Reshaping a nanobody interface on a Clostridium response regulator

The starting design is a 125-residue nanobody that sits against helices and neighbouring loops of its target, a response regulator from Clostridium. The structures described here are computed, and so is every verdict on a mutant: no affinity has been measured.

The target sequence is MNILLVEDDDIKASSIEDFVKNKTNKMNRKKSWQTGLIEIIKNREYDLIFLDMSMPRYDYDGNDNSYEFETFAGWEIMKEMKRRKIIVNTVVITSFGTFGKDDNKMDVDVLNNKLETEFKDFYRGIIKYNSAIVTWKEELENILKKKLGE

The starting nanobody is DVQLVESGGGSVQAGGSLRLSCAASGKLSDFFAVGWFRQAPGKEREGVAAGIFQYGLTYYADSVKGRFTVSLDNAENTVYLQMNSLKPEDTALYYCAATKEDKGYPLHPSAYDYWGQGTQVTVSS

Here is the predicted structure of the unmutated complex.
């Protein structure tokens, strides 16, 4: 099983990689909206995408040039996947329980419902990541069994 | 070995349109990104529009969104900047730029290795 991880946080990425290492033949990682989206467009061999919702739009090169952090970068990637008819099983793994600001806040359950409605052809669910507890691992294992079947 | 030459600049009244062209000695479709930049007197060079055309991605500065369109014509080996609804603040020297590798934000000048000499656009009120 070939997995793409789109995630900018090294510690979170390492935890996910370590957990799924025995279940994948290959795992590649991209750290931004731009590099993640290009990889999805360029490489059609992935069976599964793990996608963070919030990430930088561009890879950070150590200079403070045009750093732009985007709360809904993962949503924008899925919009491009839909527009281009790229159908690859996609699971959102996020550290945040709420999204947006002020009067437009959205919790994970509301976000999940919107993603299921808009991207049903490839969206397979959302997992709240928390390094202090193991429930995200059980949820991820359940998704891997149910959505990617034997 | 890569040379970029802009053309299509000129004078136009506000609300008018111009189309800029960027021709290259090398094959533009082989570059990672091609972008348009502009510099008005006394100001810094700023990104206007760019494309990562191999992957169908385009980028626009907020000040030009909905008015400008960047495109690649592979048969002509030319990148175009269609500029509609021009405003006096669009007056600048416009540069074409290209890069062979991903260096981050496509509207930042540091992302580009090759530059043209520029073509003047003047928009009168």
């Amino acid at each position: 099983m070939n997995i793409l991880l789109v995630e900018d946080d090294d510690i979170k990425a390492s935890s996910i990689e370590d957990f799924v290492k025995n279940k994948t033949n290959k795992m590649n990682r991209k750290k931004s909206w731009q590099t993640g989206l290009i990889e999805i467009i360029k490489n059609r061999e992935y069976d599964l995408i793990f996608l963070d919702m919030s990430m930088p739009r561009y890879d950070y090169d150590g200079n403070d040039n045009s750093y732009e952090f985007e709360t809904f970068a993962g949503w924008e990637i899925m919009k491009e996947m839909k527009r281009r008819k790229i159908i690859v099983n996609t699971v959102v793994i996020t550290s945040f329980g709420t999204f947006g600001k002020d009067d437009n806040k959205m919790d994970v359950d509301v976000l999940n419902n919107k993603l299921e409605t808009e991207f049903k052809d490839f969206y397979r669910g959302i997992i709240k990541y928390n390094s202090a507890i193991v429930t995200w691992k059980e949820e991820l294992e359940n998704i891997l069994k149910k959505k990617l079947g034997e | 070995d890569v040379q970029l030459v802009e053309s299509g600049g000129g004078s136009v009244q506000a609300g008018g349109s111009l189309r800029l062209s960027c021709a290259a000695s090398g094959k533009l479709s082989d570059f990672f990104a091609v972008g348009w930049f502009r510099q008005a007197p006394g100001k810094e060079r700023e990104g206007v529009a760019a494309g990562i055309f191999q992957y169908g991605l385009t980028y626009y500065a907020d000040s030009v969104k909905g008015r400008f369109t960047v495109s690649l014509d592979n048969a002509e080996n030319t990148v175009y900047l269609q500029m509609n609804s021009l405003k006096p603040e669009d007056t600048a020297l416009y540069y074409c730029a290209a890069t062979k590798e991903d260096k981050g934000y496509p509207l930042h000048p540091s992302a580009y290795d090759y530059w043209g000499q520029g073509t003047q656009v003047t928009v009168s009120s």

Residues are numbered sequentially along each chain, without an antibody numbering scheme. From the binder's CDR2, Y55 lies across target I38, I41 and K42, and the backbones of Y55 and G56 hydrogen bond to target R84. Binder L57 and, from CDR1, F32 also touch I38. Target Q34 is surrounded by binder residues: I52 and P106 rest against it, while Y59, D102 and the G104 backbone form hydrogen bonds with it. Binder Y59, Y105 and P106 meet the target's Y58, and Y59 also reaches its W33. Each mutant is built on, and compared with, the best design so far, called the incumbent.

With G56R in CDR2, computed binding goes down. The backbone hydrogen bond to target R84 survives, but the new arginine brings a positive charge close to that positively charged residue. Repulsion or the loss of glycine's flexibility could be responsible, and the contacts cannot distinguish them.

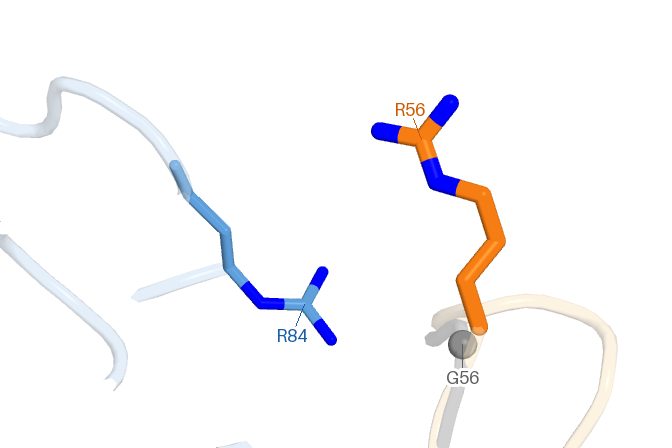
G56R beside target R84, with the old residue in gray, the new side chain in orange and the target in blue. Only one of the repeated predictions is pictured each time, with dashes for its possible hydrogen bonds; the text counts only contacts that most of the models share.

P106Y, in CDR3, is predicted to destabilize the complex severely. The compact proline fits against target Q34 and Y58, whereas the tyrosine mutant cannot be placed on the target with confidence. A large ring may simply have no room here.

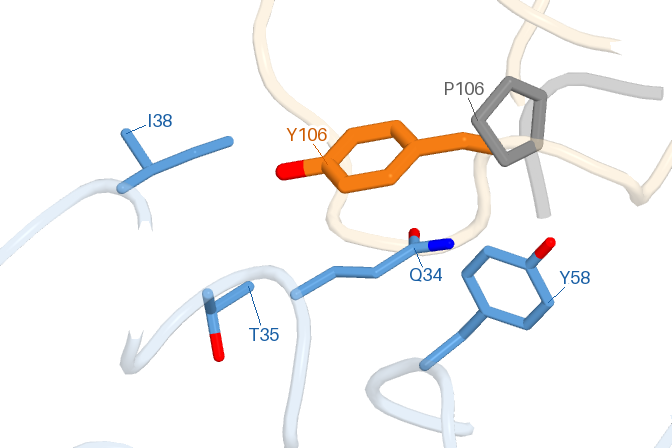
P106Y with target Q34, T35, I38 and Y58.

The CDR2 mutant Y59L is a much poorer predicted binder. Tyrosine offers a ring to target W33 and Y58 and a hydrogen bond to Q34. Leucine has neither an aromatic face nor a polar tip, which may be why no reliable bound arrangement emerges. The starting design remains the incumbent.

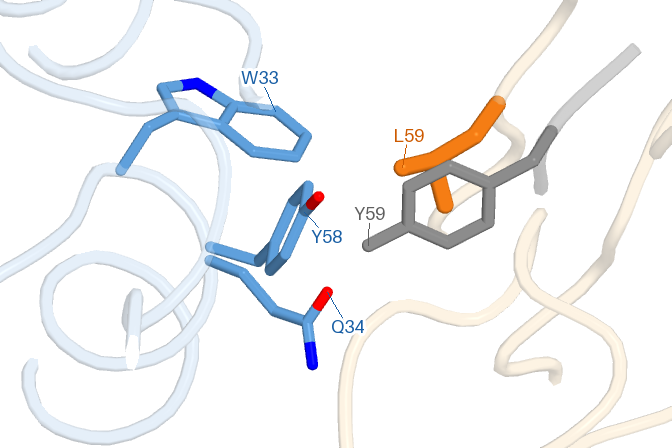
Y59L with target W33, Q34 and Y58.

The double substitution G56R/H108Y is predicted to improve binding. In CDR3, H108 only grazes target S66, but the longer tyrosine hydrogen bonds to target E68, whose carboxylate is a natural partner for a hydroxyl. The R56 backbone now bonds to both R83 and R84 of the target.

The nanobody also shifts. Binder L57 gains target L37 and I41, and D102 gains a backbone bond to target Y58, while Y59 leaves W33 and both D102 and G104 lose their bonds to Q34. Since G56R alone is unfavorable, Y108 is the likely source of the gain, although it is never tested without R56. Both substitutions enter the incumbent.

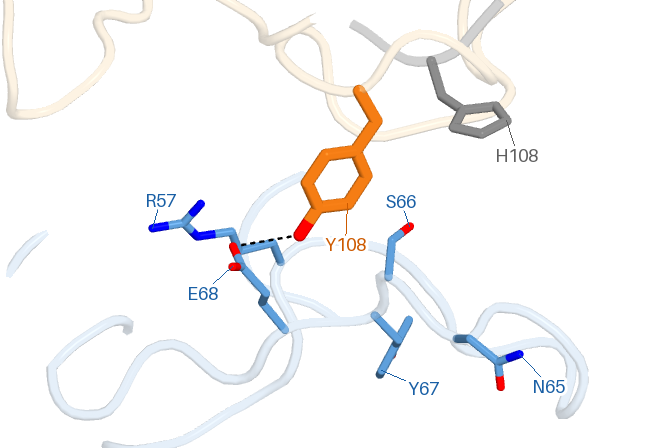
H108Y with target R57, N65, S66, Y67 and E68.

Computed binding goes up with D102E, and this CDR3 substitution is kept. Aspartate both hydrogen bonds to and rests against target Y58, while glutamate retains only the packing. The contacts therefore do not explain the gain, though an extra methylene might let the acidic group sit more comfortably.

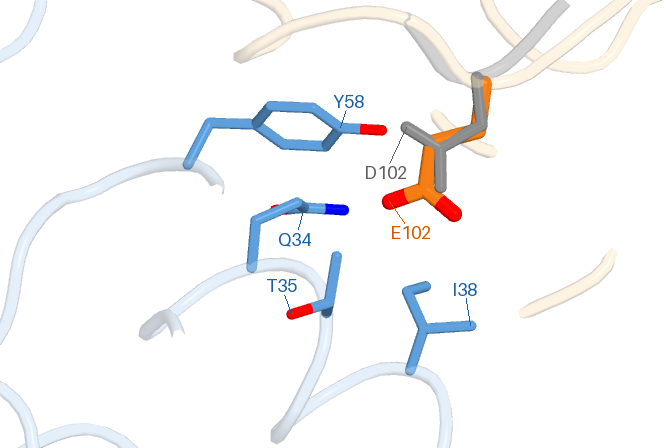
D102E with target Q34, T35, I38 and Y58.

Y55V is predicted to be highly damaging. Valine still touches target I38, I41 and K42 and keeps the backbone bond to R84. Elsewhere, binder F32 gains I38, Y59 gains W33, and E102 trades target Y58 for a bond to Q34. Touching the same residues is not the same as covering them, and the small valine probably buries much less of this helical surface than tyrosine does.

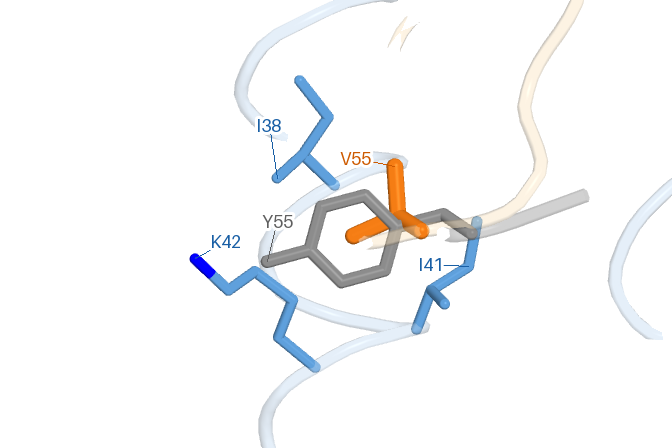
Y55V with target I38, I41 and K42.

E102L is predicted to impair binding. Where glutamate leans on target Y58, leucine hardly reaches Q34, and the nanobody moves. Binder Y59 and K103 pick up contacts, but L57 comes away from target L37 and I41, and Y105 from target R57. A hydrocarbon side chain seems a poor replacement for the acid in this partly polar setting.

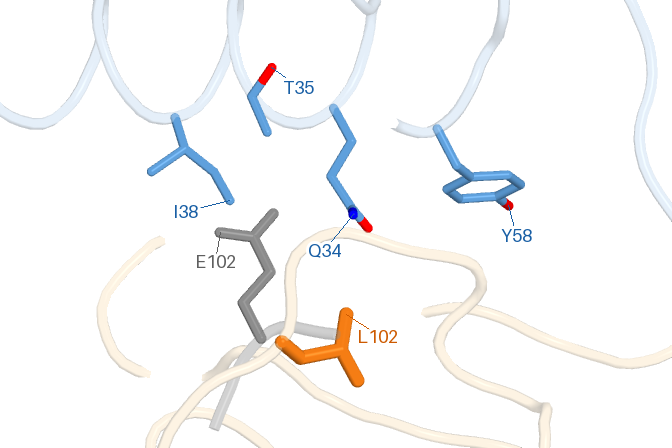
E102L with target Q34, T35, I38 and Y58.

Next door in CDR3, K103V sends computed binding sharply down. The lysine has only a glancing contact with target Y58, and the valine mutant actually gains backbone bonds to Q34 at positions 103 and 104. However, the binder shifts, L57 loses target L37 and I41, and E102 loses Y58. Lysine may matter for the shape or solvent exposure of the loop more than for any direct contact.

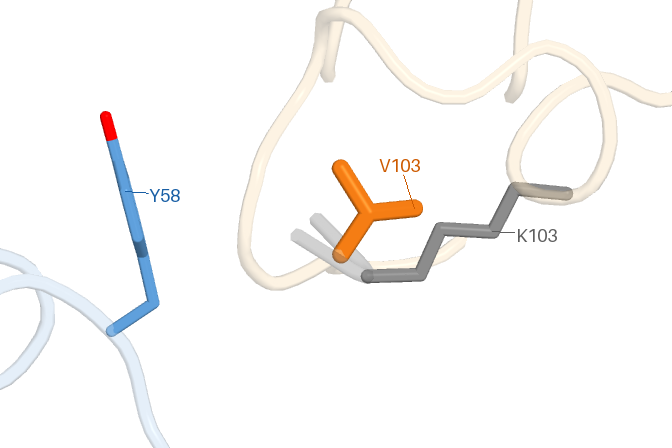
K103V with target Y58.

E102T gives a far poorer predicted binder. Threonine makes no lasting contact with the target, and the nanobody moves much as it does with leucine, giving up the L57 contacts with target L37 and I41 and the Y105 contact with R57. New contacts from binder F32, Y59 and K103 do not compensate. Polarity alone appears insufficient at 102, where charge and reach may both count.

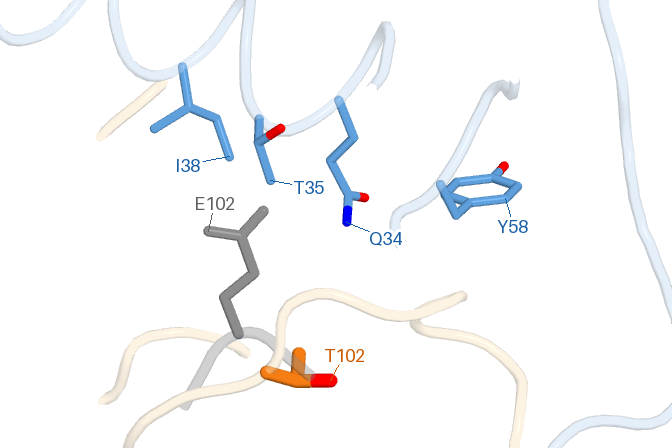
E102T with target Q34, T35, I38 and Y58.

The pair Y55V/E102Y is predicted to destabilize the complex greatly. It replaces both the ring lying on target I38, I41 and K42 and the acid beside target Y58, and no dependable binding mode is found. Because Y55V is already very unfavorable alone, the effect of tyrosine at 102 cannot be separated out.

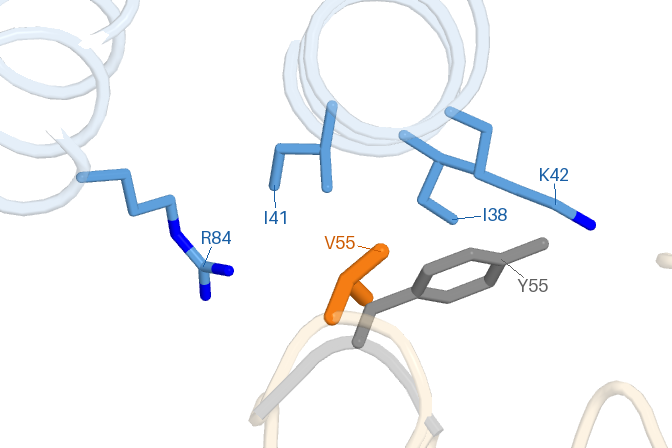
The Y55V substitution of the double mutant, with target I38, I41, K42 and R84.

Computed binding falls steeply with L57I in CDR2. Leucine contacts target L37, I38, I41 and E80, and isoleucine keeps the first three but misses E80. Binder F32, Y59 and E102 each gain a contact, so the size of the drop is hard to read from contacts alone. Branching closer to the backbone may spoil the fit, even with a side chain of equal size.

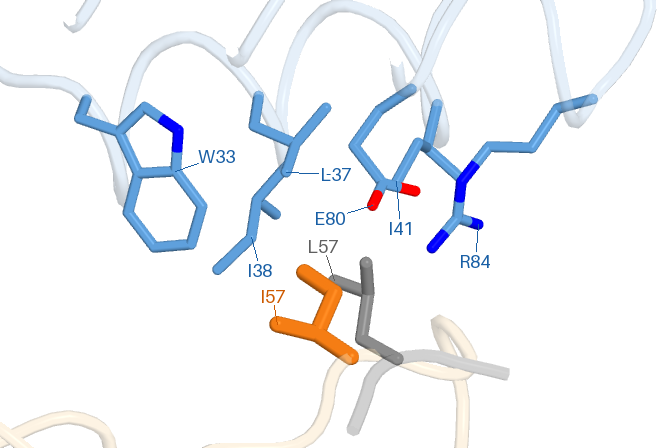
L57I with target W33, L37, I38, I41, E80 and R84.

P106A is predicted to be advantageous and becomes the incumbent. Proline merely rests against target Q34, whereas the alanine backbone hydrogen bonds to it. Unlike proline, alanine has an amide hydrogen to donate, and it adds no bulk. Binder Y59 loses its bond to Q34, but E102 gains one, I52 settles against Q34, and F32 meets target I38.

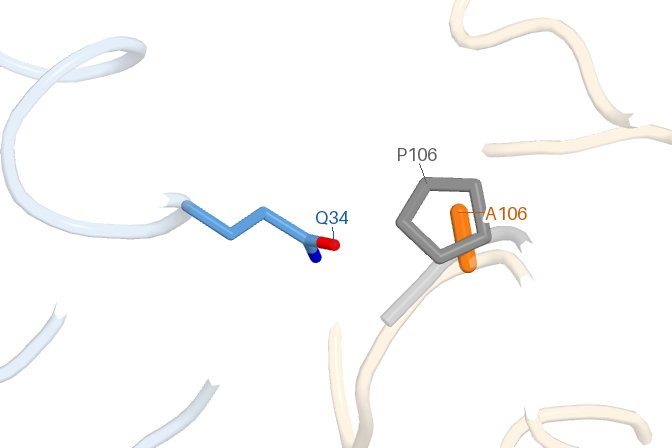
P106A with target Q34.

K103F is predicted to impair binding severely. Lysine again only brushes target Y58, yet with phenylalanine the position of the nanobody becomes uncertain. Together with K103V, this suggests that a hydrophobic residue is unwelcome here, though no specific contact shows why.

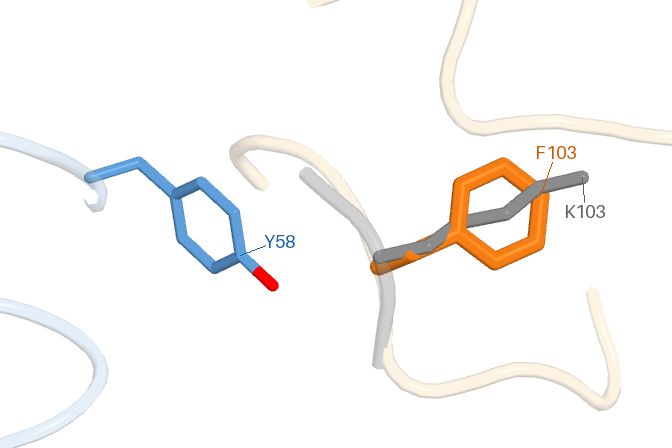
K103F with target Y58.

R56L is predicted to be tolerated, with essentially no change, so the incumbent keeps its arginine. Leucine preserves the backbone bond to target R84 and removes the neighbouring like charge. The lack of benefit suggests that repulsion costs little in this design and that the backbone supplies the useful interaction.

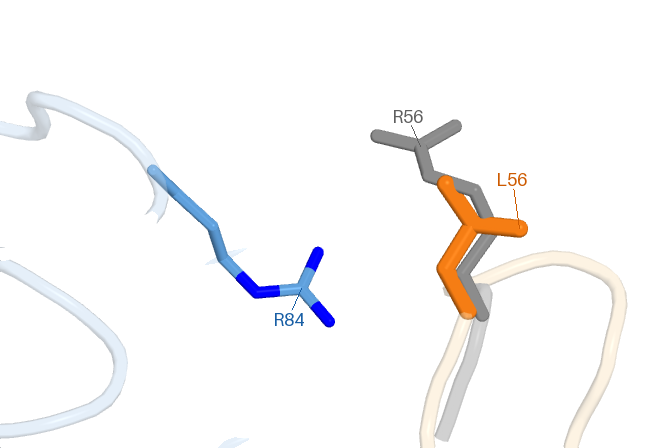
R56L with target R84.

With A106H, computed binding drops a long way. Histidine bonds to target Q34 in place of the alanine backbone, but binder I52 loses Q34, and E102 loses both Q34 and Y58. As with tyrosine at this position, a ring probably crowds the site.

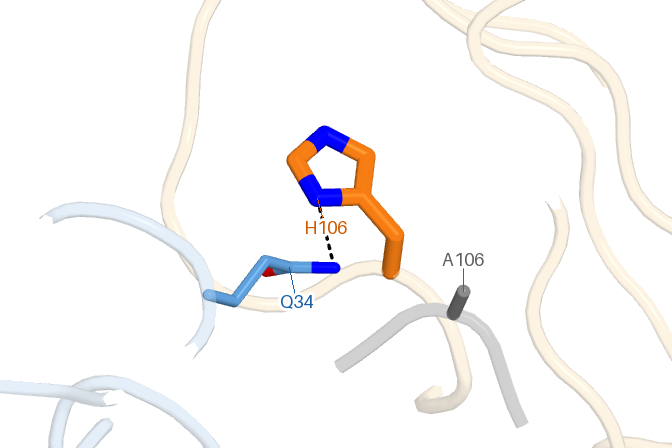
A106H with target Q34.

The best design overall carries G56R/D102E/P106A/H108Y. It is a far better predicted binder than the start, and its interface is modelled with confidence.

Its sequence is DVQLVESGGGSVQAGGSLRLSCAASGKLSDFFAVGWFRQAPGKEREGVAAGIFQYRLTYYADSVKGRFTVSLDNAENTVYLQMNSLKPEDTALYYCAATKEEKGYALYPSAYDYWGQGTQVTVSS

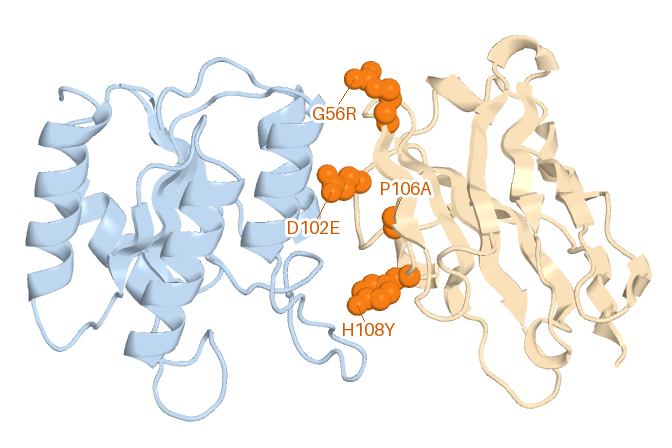
The final complex, with the target in pale blue, the binder in pale orange and the side chains that differ from the start as orange spheres.

Against this target, the predictions favor broad hydrophobic cover of I38, I41 and K42, with a large ring at binder position 55, leucine at 57 and support from F32. Target R84 is held by the backbone at 55 and 56, where arginine and leucine at 56 serve about equally. Around target Q34, they favor glutamate at 102, which also meets Y58, and a small residue at 106 whose backbone can bond alongside that of G104. Binder I52 and Y105 pack around this polar centre, and tyrosine at 108 extends the interface to target E68.

The changes the predictions argue against are rings at 106, hydrophobic residues at 103, leucine or threonine at 102, β-branched replacements at 55 and 57 and, at least in the starting design, leucine in place of Y59.